# Antibody variants against an Actinomycetes DUF3224 domain-containing protein

Target (residues cited without a prefix): MAAYESTAEFTIEMTPVEGPLQGTSRFDFTKVWTGAMEGRGAGVMLSGGDPNVGEAGYVALERFEGTVDGRCGCFELQQFGLMSGGEGSLSYAVVPGSGTRDLAGIQGTIDLNTSNGHHVTFRYTLPD

Starting antibody Fv (heavy chain H: and light chain L:, each numbered sequentially): VH: QVQLQESGPGLVKPSETLSLTCTVSGFKVTGYFSHWVRQAPGKGLEWLGVILIRQGELYNTPFTSRLTISVDTSKNQFSLKLSSVTAADTAVYYCARLISPDGAHWGQGTLVTVSS VL: EIVLTQSPDFQSVTPKEKVTITCRASQSVRNYFHWYQQKPDQSPKLLIKHATTLISGIPSRFSGSGSGTDFTLTINSLEAEDAATYYCQQDYEHLATFGQGTKLEIK

A model of the two together, with the target as the first chain:
Amino acid sequence: MAAYESTAEFTIEMTPVEGPLQGTSRFDFTKVWTGAMEGRGAGVMLSGGDPNVGEAGYVALERFEGTVDGRCGCFELQQFGLMSGGEGSLSYAVVPGSGTRDLAGIQGTIDLNTSNGHHVTFRYTLPD
Amino acid sequence: QVQLQESGPGLVKPSETLSLTCTVSGFKVTGYFSHWVRQAPGKGLEWLGVILIRQGELYNTPFTSRLTISVDTSKNQFSLKLSSVTAADTAVYYCARLISPDGAHWGQGTLVTVSS
Amino acid sequence: EIVLTQSPDFQSVTPKEKVTITCRASQSVRNYFHWYQQKPDQSPKLLIKHATTLISGIPSRFSGSGSGTDFTLTINSLEAEDAATYYCQQDYEHLATFGQGTKLEIK
Repeated sequence: MAAYESTAEFTIEMTPVEGPLQGTSRFDFTKVWTGAMEGRGAGVMLSGGDPNVGEAGYVALERFEGTVDGRCGCFELQQFGLMSGGEGSLSYAVVPGSGTRDLAGIQGTIDLNTSNGHHVTFRYTLPD
Repeated sequence: QVQLQESGPGLVKPSETLSLTCTVSGFKVTGYFSHWVRQAPGKGLEWLGVILIRQGELYNTPFTSRLTISVDTSKNQFSLKLSSVTAADTAVYYCARLISPDGAHWGQGTLVTVSS
Repeated sequence: EIVLTQSPDFQSVTPKEKVTITCRASQSVRNYFHWYQQKPDQSPKLLIKHATTLISGIPSRFSGSGSGTDFTLTINSLEAEDAATYYCQQDYEHLATFGQGTKLEIK
């Protein structure tokens, strides 16, 4: 198992869409990834709660297609965000078993830094 | 106590980029949704966009190609950049937390004039 | 885009009378609907959130009603300081829009 740590960034376009749960929000989105992750993402977010009072949460599922450190393939990413008392946390990870081609068997996590854009540190492993 | 304050140049030349910063105190920009709104002289309120921190940004449709809203969590600030401005972009610009438990919080507004 | 259309655009009103301002949304916004007051050279001030909830510190002569597409702001017994421009605003699914405004003047 080989371990890597790389940096990337993305731009995102979000579109509100009528969601399946009354009182919650759905956003369909696309991303352009640059840096160590180079390619496109597309996915869905579902959001609940009331961020105006600092009590909210969201989940997302995204498919990435492109290259990671020059290796071609696709994989899925999942996000799990919580906010309570105006404080937040995020779990952002590769969906196990979702990797293809040169990225088959990829596992990893993403640290998202939103200062000055959408910057990520991607910590991942690949099978030997 | 919640406060928002807009800052930036009051005069911008046509075709250039309008850049404003909102400095926030009394809450963390990461804990609430932050908005930009503008009002041309003698006209109504026009919503520009919102930061859904960690999720992304939403923009009013006419501005999607020219507008960027961003956040600096270390300075507790959020910013607006509007490219390719014309005289039609002359307005008072407000940063705001539109809905909160105790009402709404708006900056005092800053007039930006687009003129040669 | 959800369009909010206010009525009337302008109204001149005698003090102590009842004032009604309406706002119609182009599609349902449920109760994600709010009313603002703006006096000259001031930032907007939130009066009512979620269609009917009066903001703390706002006089009880202000009230809101409606849901879905049709909303009403009522001022019972107008006071001189209520001369202002009033805006409706929706934020259904976090995309906000404002109505065009209703200017109230005192006769």

All structures and binding effects here are computed predictions, not experimental findings.

## Trial 1

H:Tyr32 in CDR-H1 rests against Asn52, Val53 and Gly54. H:Gln55 in CDR-H2 contacts Met45 and Tyr58 and hydrogen-bonds to Ser47. Quick check on H:Y32R with H:Q55D: gain, loss, or wash?

Prediction: A large loss, so the starting design remains the current lead. No reliable pose emerges. The new charges may suit these partly nonpolar surfaces poorly, but neither change can be singled out.

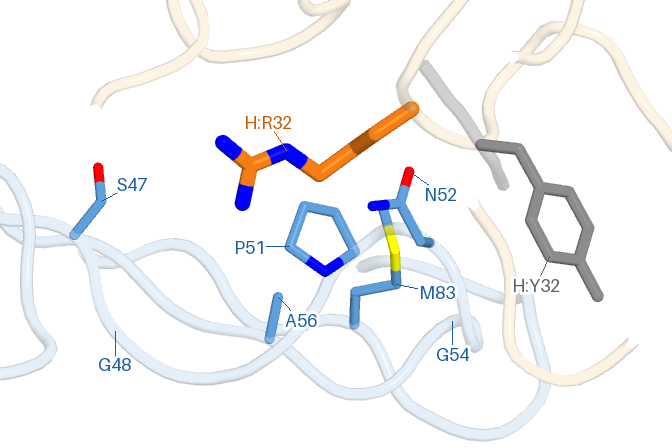
H:Y32R is overlaid on the earlier pose near Pro51, Asn52 and Gly54, with the old side chain gray, the new one orange and target residues blue. Each close-up shows one of several predicted models, with close polar atoms joined by dashes; the text counts only contacts that most of the models share.

## Trial 2

H:Ile99 in CDR-H3 touches Asn52, while L:Glu93 and L:Leu95 in CDR-L3 both lean on Pro16. Would swapping the current lead for the H:I99Q, L:E93D, L:L95V variant improve our hit?

Prediction: No, a major setback. The variant cannot be placed on the target with confidence. Shortening both light-chain side chains may loosen their hold on the proline ring.

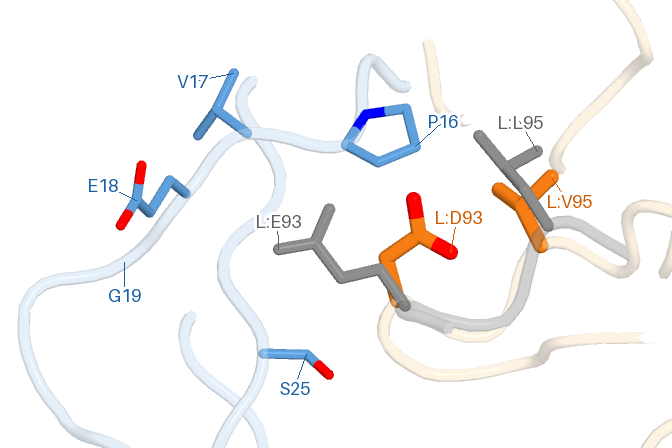
L:E93D and L:L95V are shown near Pro16, Val17 and Glu18.

## Trial 3

L:Glu93 puts an acidic side chain against nonpolar Pro16. If L:E93L alone were made, would you expect a stronger or weaker binder?

Prediction: Much stronger, and this becomes the current lead. Leucine covers both Pro16 and Val17, probably a better match for this hydrophobic patch than a carboxylate that prefers water. Elsewhere, H:Arg54 settles against Tyr58, H:Glu57 against His118, and L:His94 hydrogen-bonds to Ser25.

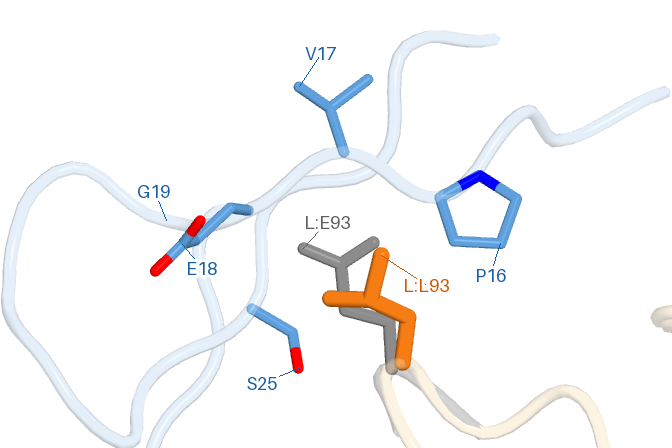
L:E93L is shown beside Pro16, Val17 and Glu18.

## Trial 4

H:Thr30 in CDR-H1 grazes Met83 and Gly86, H:Ile53 in CDR-H2 grazes Thr114, and H:Pro101 in CDR-H3 sits against Val53. If we make H:T30D, H:I53P and H:P101K, do we lose predicted affinity?

Prediction: No, we gain it, and all three changes carry forward. H:Asp30 and H:Lys101 keep the same partners, while H:Pro53 brushes Met83. Framework H:Thr73 gains packing against Ser115, but CDR-H2 loses some against Met14, Leu90 and His118. These contacts do not readily explain the gain.

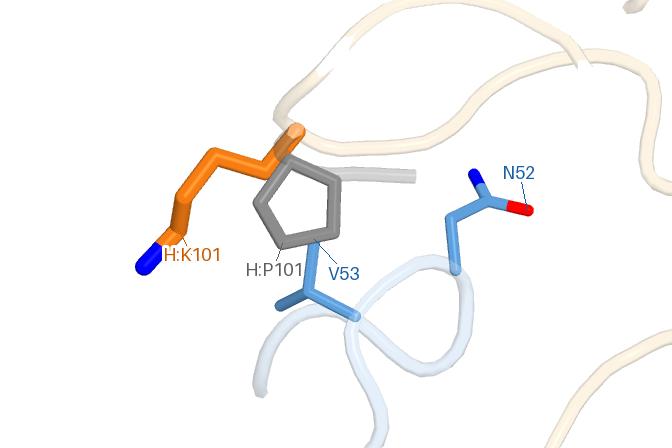
H:P101K is shown with Asn52 and Val53.

## Trial 5

H:Gly31 in CDR-H1 only skims Pro51, Gly54, Met83 and Gly86. Is H:G31Y a gain, a loss, or a wash?

Prediction: A wash, so glycine stays. Tyrosine lies across Met83, Gly86, Glu87 and Gly88, and H:Arg54 bonds to the Ser89 backbone. However, H:Lys28 loses its packing against Glu87, which may offset the added contact.

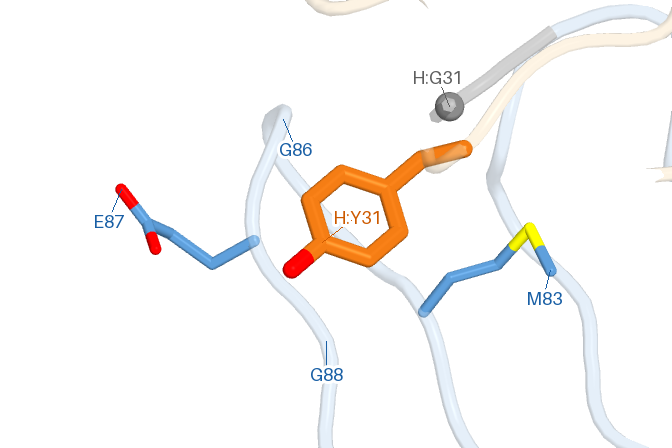
H:G31Y is shown with Met83, Gly86, Glu87 and Gly88.

## Trial 6

In CDR-H2, H:Pro53 brushes Met83, H:Arg54 touches Gly88 and bonds through its backbone to Tyr58, and H:Glu57 hydrogen-bonds to His118. Would adopting H:P53R, H:R54V and H:E57Q improve the current lead?

Prediction: No, a setback. H:Arg53 makes only faint contacts, H:Val54 meets Thr114 and His118, and H:Gln57 bonds to the Ile12 backbone. Framework H:Val71 and H:Thr73 lose their backbone hydrogen bonds to Asn116 and Ser115, suggesting that the altered loop unsettles this neighboring anchor.

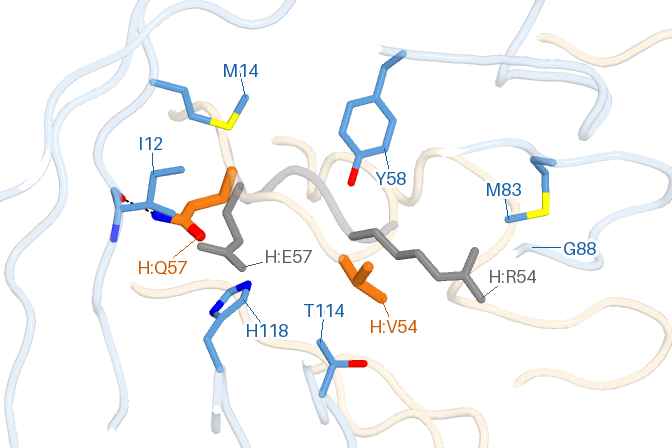
H:R54V and H:E57Q are shown among Ile12, Tyr58, Thr114 and His118.

## Trial 7

H:Gly56 in CDR-H2 lightly touches Ile12, Met14 and His118. In CDR-H3, H:Arg97 hydrogen-bonds to the Asn52 backbone and H:Lys101 contacts Val53. With H:G56V, H:R97T and H:K101V, would you expect a stronger or weaker binder?

Prediction: Much weaker. H:Val56 reaches Met14 and H:Val101 adds contact with Asp50, but H:Thr97 hardly reaches Asn52, and H:Arg54 loses its bond to Tyr58. Losing arginine's long reach at H:97 and crowding the glycine site are both plausible causes.

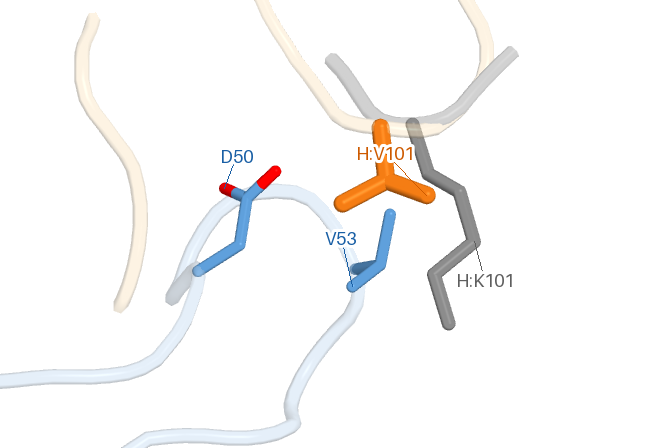
H:K101V is shown near Asp50 and Val53, with the old binder overlaid on the new pose.

## Trial 8

H:Arg54 meets Tyr58 and Gly88, H:Gly56 skims Ile12, Met14 and His118, and L:Tyr92 in CDR-L3 both packs against and hydrogen-bonds to Glu18. If we make H:R54H, H:G56I and L:Y92H, do we lose predicted affinity?

Prediction: Yes, it falls sharply. H:His54 contacts Leu112 and Thr114, and L:His92 keeps the Glu18 bond. H:Ile56 meets Phe27, while H:Leu52 loses Phe27 and H:Gln55 loses Met45. Bulk in place of glycine may displace these neighbors from their hydrophobic partners.

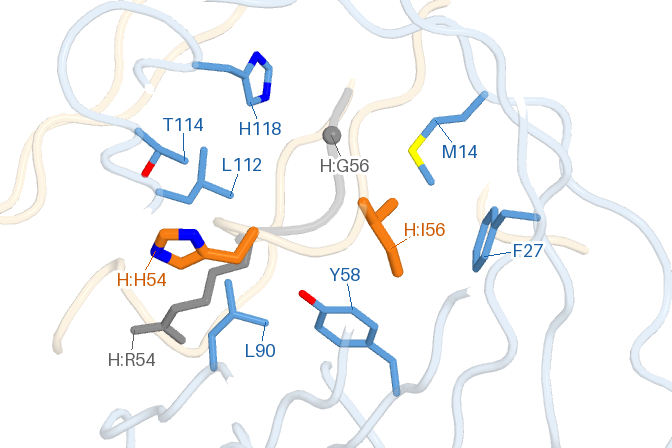
H:R54H and H:G56I are shown among Phe27, Tyr58, Leu112 and Thr114.

## Trial 9

In the current lead, H:Ile99 only grazes Asn52, and L:Arg30 in CDR-L1 forms a salt bridge with Glu18. Would switching to H:I99Q with L:R30H improve our hit?

Prediction: No, it is a lateral move, and neither change is kept. Glutamine fits against Asn52, while histidine makes no lasting target contact. The effects may cancel, or both may be small. This tolerance for H:I99Q points toward the light-chain changes as the problem in trial 2.

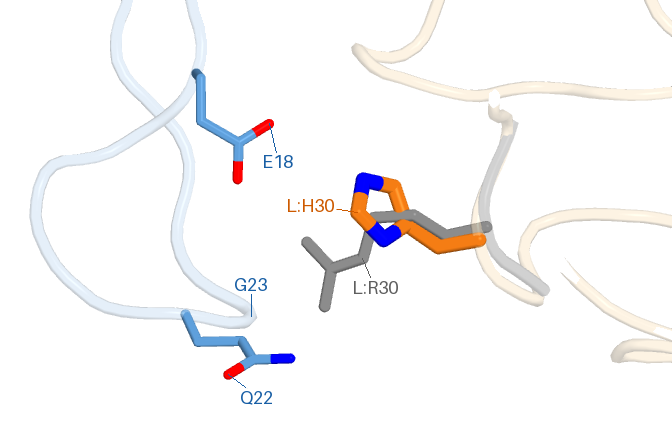
L:R30H is shown near Glu18, Gln22 and Gly23.

## Trial 10

L:Tyr92 lies against Glu18 and hydrogen-bonds to it. Quick check on L:Y92F, which removes the hydroxyl: gain, loss, or wash?

Prediction: A wash, and tyrosine stays. Phenylalanine loses the bond and scarcely touches Glu18. That bond apparently adds little, perhaps because water can satisfy the glutamate equally well.

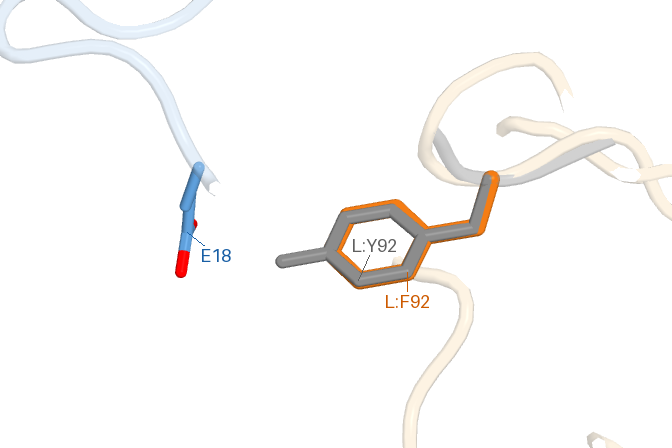
L:Y92F is shown beside Glu18.

## Trial 11

H:Phe33 in CDR-H1 rests on Pro51, H:Arg54 meets Tyr58 and Gly88, and H:Glu57 bonds to His118. Would you expect H:F33Y, H:R54Q and H:E57I to give a stronger or weaker binder?

Prediction: Far weaker. H:Tyr33 adds Asn52 contact and H:Gln54 lies against Tyr58, but H:Ile57 loses the His118 bond and only brushes Met14. The framework's backbone bonds to Ser115 and Asn116 vanish, as in trial 6, suggesting a shared cost of replacing H:Arg54 and H:Glu57 together.

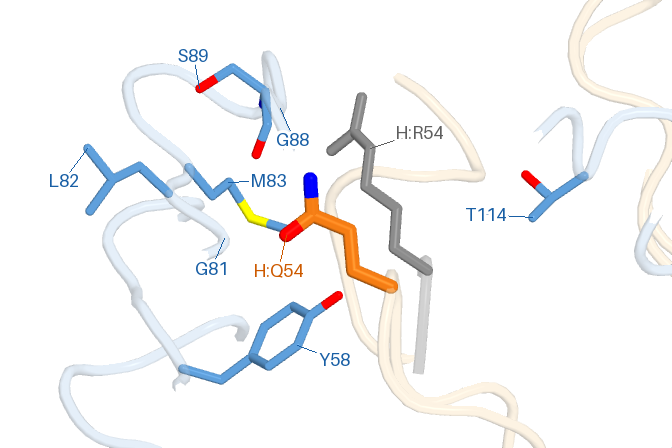
H:R54Q is shown with Tyr58, Met83 and Gly88.

## Trial 12

H:Gly31 skims Pro51, Gly54, Met83 and Gly86, while L:Leu93 covers Pro16 and Val17. If we make H:G31Y and L:L93G, do we lose predicted affinity?

Prediction: Yes, a great deal. Tyrosine repeats its trial 5 contacts, but L:Gly93 hardly touches Pro16 and Phe27, and the L:Arg30 salt bridge to Glu18 disappears. Since H:G31Y alone is neutral, removing leucine's hydrophobic cover is the likely cause.

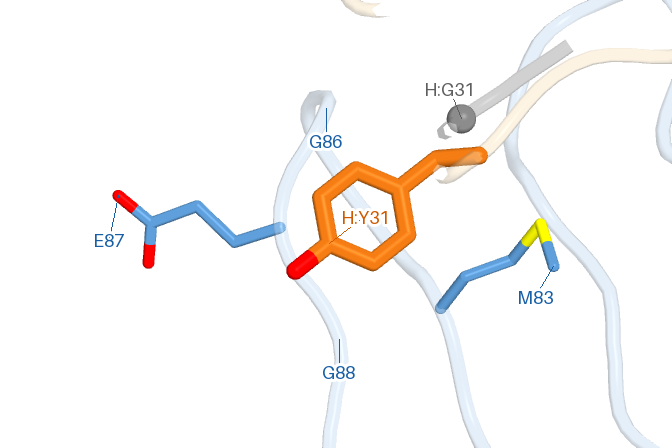
H:G31Y is shown beside Met83, Gly86, Glu87 and Gly88.

## Trial 13

H:Phe33 rests on Pro51, and H:Ile99 grazes Asn52 in the same target loop. Would swapping the current lead for the H:F33L, H:I99L variant improve our hit?

Prediction: Yes, an improvement, and both changes carry forward. H:Leu33 contacts Pro51 and Asn52, and H:Leu99 closes against Asn52. L:Arg30 gains Gln22, L:His94 trades its Ser25 bond for Pro51 contact, and H:Arg54 loses its Tyr58 bond. Leucine's shape may fit this loop better, though the credit belongs to the pair.

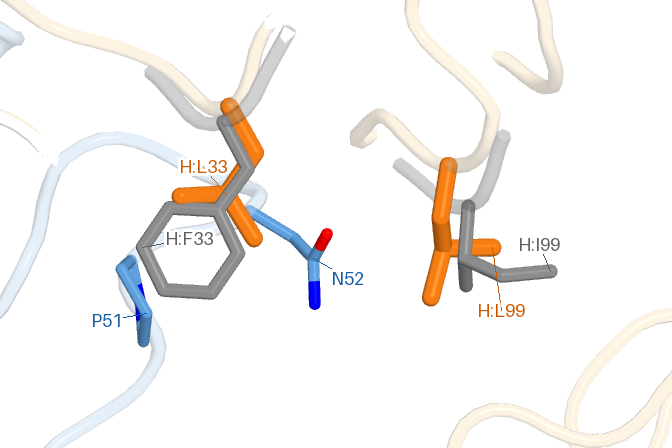
H:F33L and H:I99L are shown with Pro51 and Asn52.

## Trial 14

H:Gly56 skims Ile12, Met14 and His118, H:Leu99 contacts Asn52, and L:Arg30 pairs with Glu18 and touches Gln22. Would you expect a stronger or weaker binder from H:G56L, H:L99S and L:R30H?

Prediction: Much weaker. H:Ser99 still contacts Asn52, while L:His30 only grazes Glu18. H:Leu56 reaches Ile12, Met14 and Met45, but its CDR-H2 neighbors lose their packing against Phe27, Met45 and Gly88. Again, the loop may need glycine's small size or flexibility, although no trial isolates this.

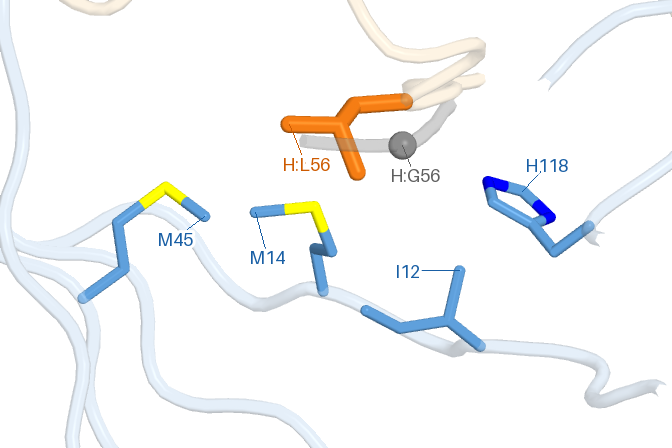
H:G56L is shown among Ile12, Met14, Met45 and His118.

## Trial 15

H:Tyr32 now spans Val53, Gly54 and Gly86, and H:Glu57 bonds to His118. If we make H:Y32S and H:E57V, do we lose predicted affinity?

Prediction: Yes, it falls. H:Ser32 only brushes Pro51 and Asn52, H:Val57 grazes Met14, and the framework loses contacts with Asn116. New hydrogen bonds to the Gly54 and Gly86 backbones apparently cannot make up for the missing aromatic ring and polar anchors.

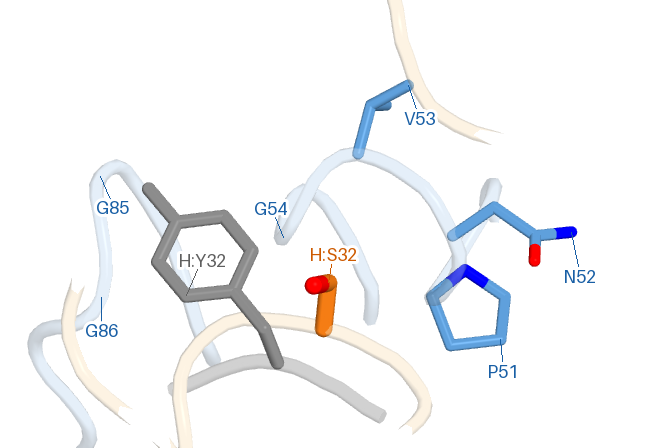
H:Y32S is shown near Asn52, Val53, Gly54 and Gly86.

## What does this target want from a binder?

The best design comes from trial 13 and is predicted to bind far better than the start. It carries H:T30D, H:F33L, H:I53P, H:I99L, H:P101K and L:E93L.

Final design: VH: QVQLQESGPGLVKPSETLSLTCTVSGFKVDGYLSHWVRQAPGKGLEWLGVILPRQGELYNTPFTSRLTISVDTSKNQFSLKLSSVTAADTAVYYCARLLSKDGAHWGQGTLVTVSS VL: EIVLTQSPDFQSVTPKEKVTITCRASQSVRNYFHWYQQKPDQSPKLLIKHATTLISGIPSRFSGSGSGTDFTLTINSLEAEDAATYYCQQDYLHLATFGQGTKLEIK

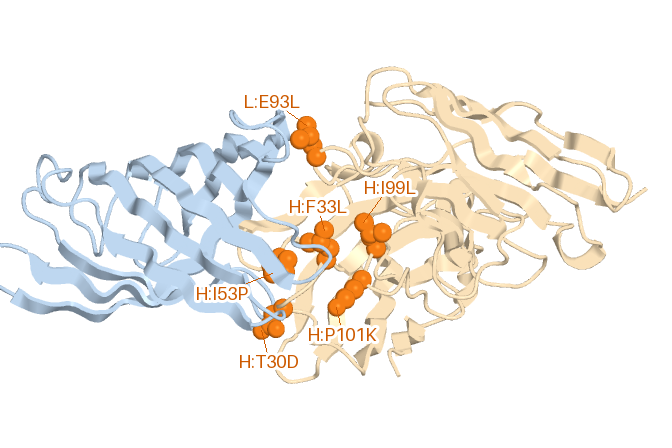
The final complex shows the target in pale blue, the binder in pale orange and side chains that differ from the start as orange spheres.

The predictions most clearly favor a hydrophobic side chain, here leucine, at L:93 over Pro16 and Val17, with L:Leu95 alongside. Around the target loop from Pro51 to Gly54, they favor leucines at H:33 and H:99, aromatic H:Tyr32, and the long hydrogen-bond donor H:Arg97.

In CDR-H2, the favored arrangement keeps H:Leu52 on Phe27, H:Arg54 on Gly88, H:Gln55 on Met45 and Tyr58, and H:Leu58 on Met14 and Pro16. H:Glu57 bonds to His118, while framework H:Val71 and H:Thr73 bond to Asn116 and Ser115.

The predictions argue against shrinking L:Leu93 and, on evidence from combined changes only, against enlarging H:Gly56 or replacing H:Tyr32, H:Arg54 or H:Glu57. The hydroxyl of L:Tyr92 appears dispensable, and new contacts seem to offer little when they displace existing ones.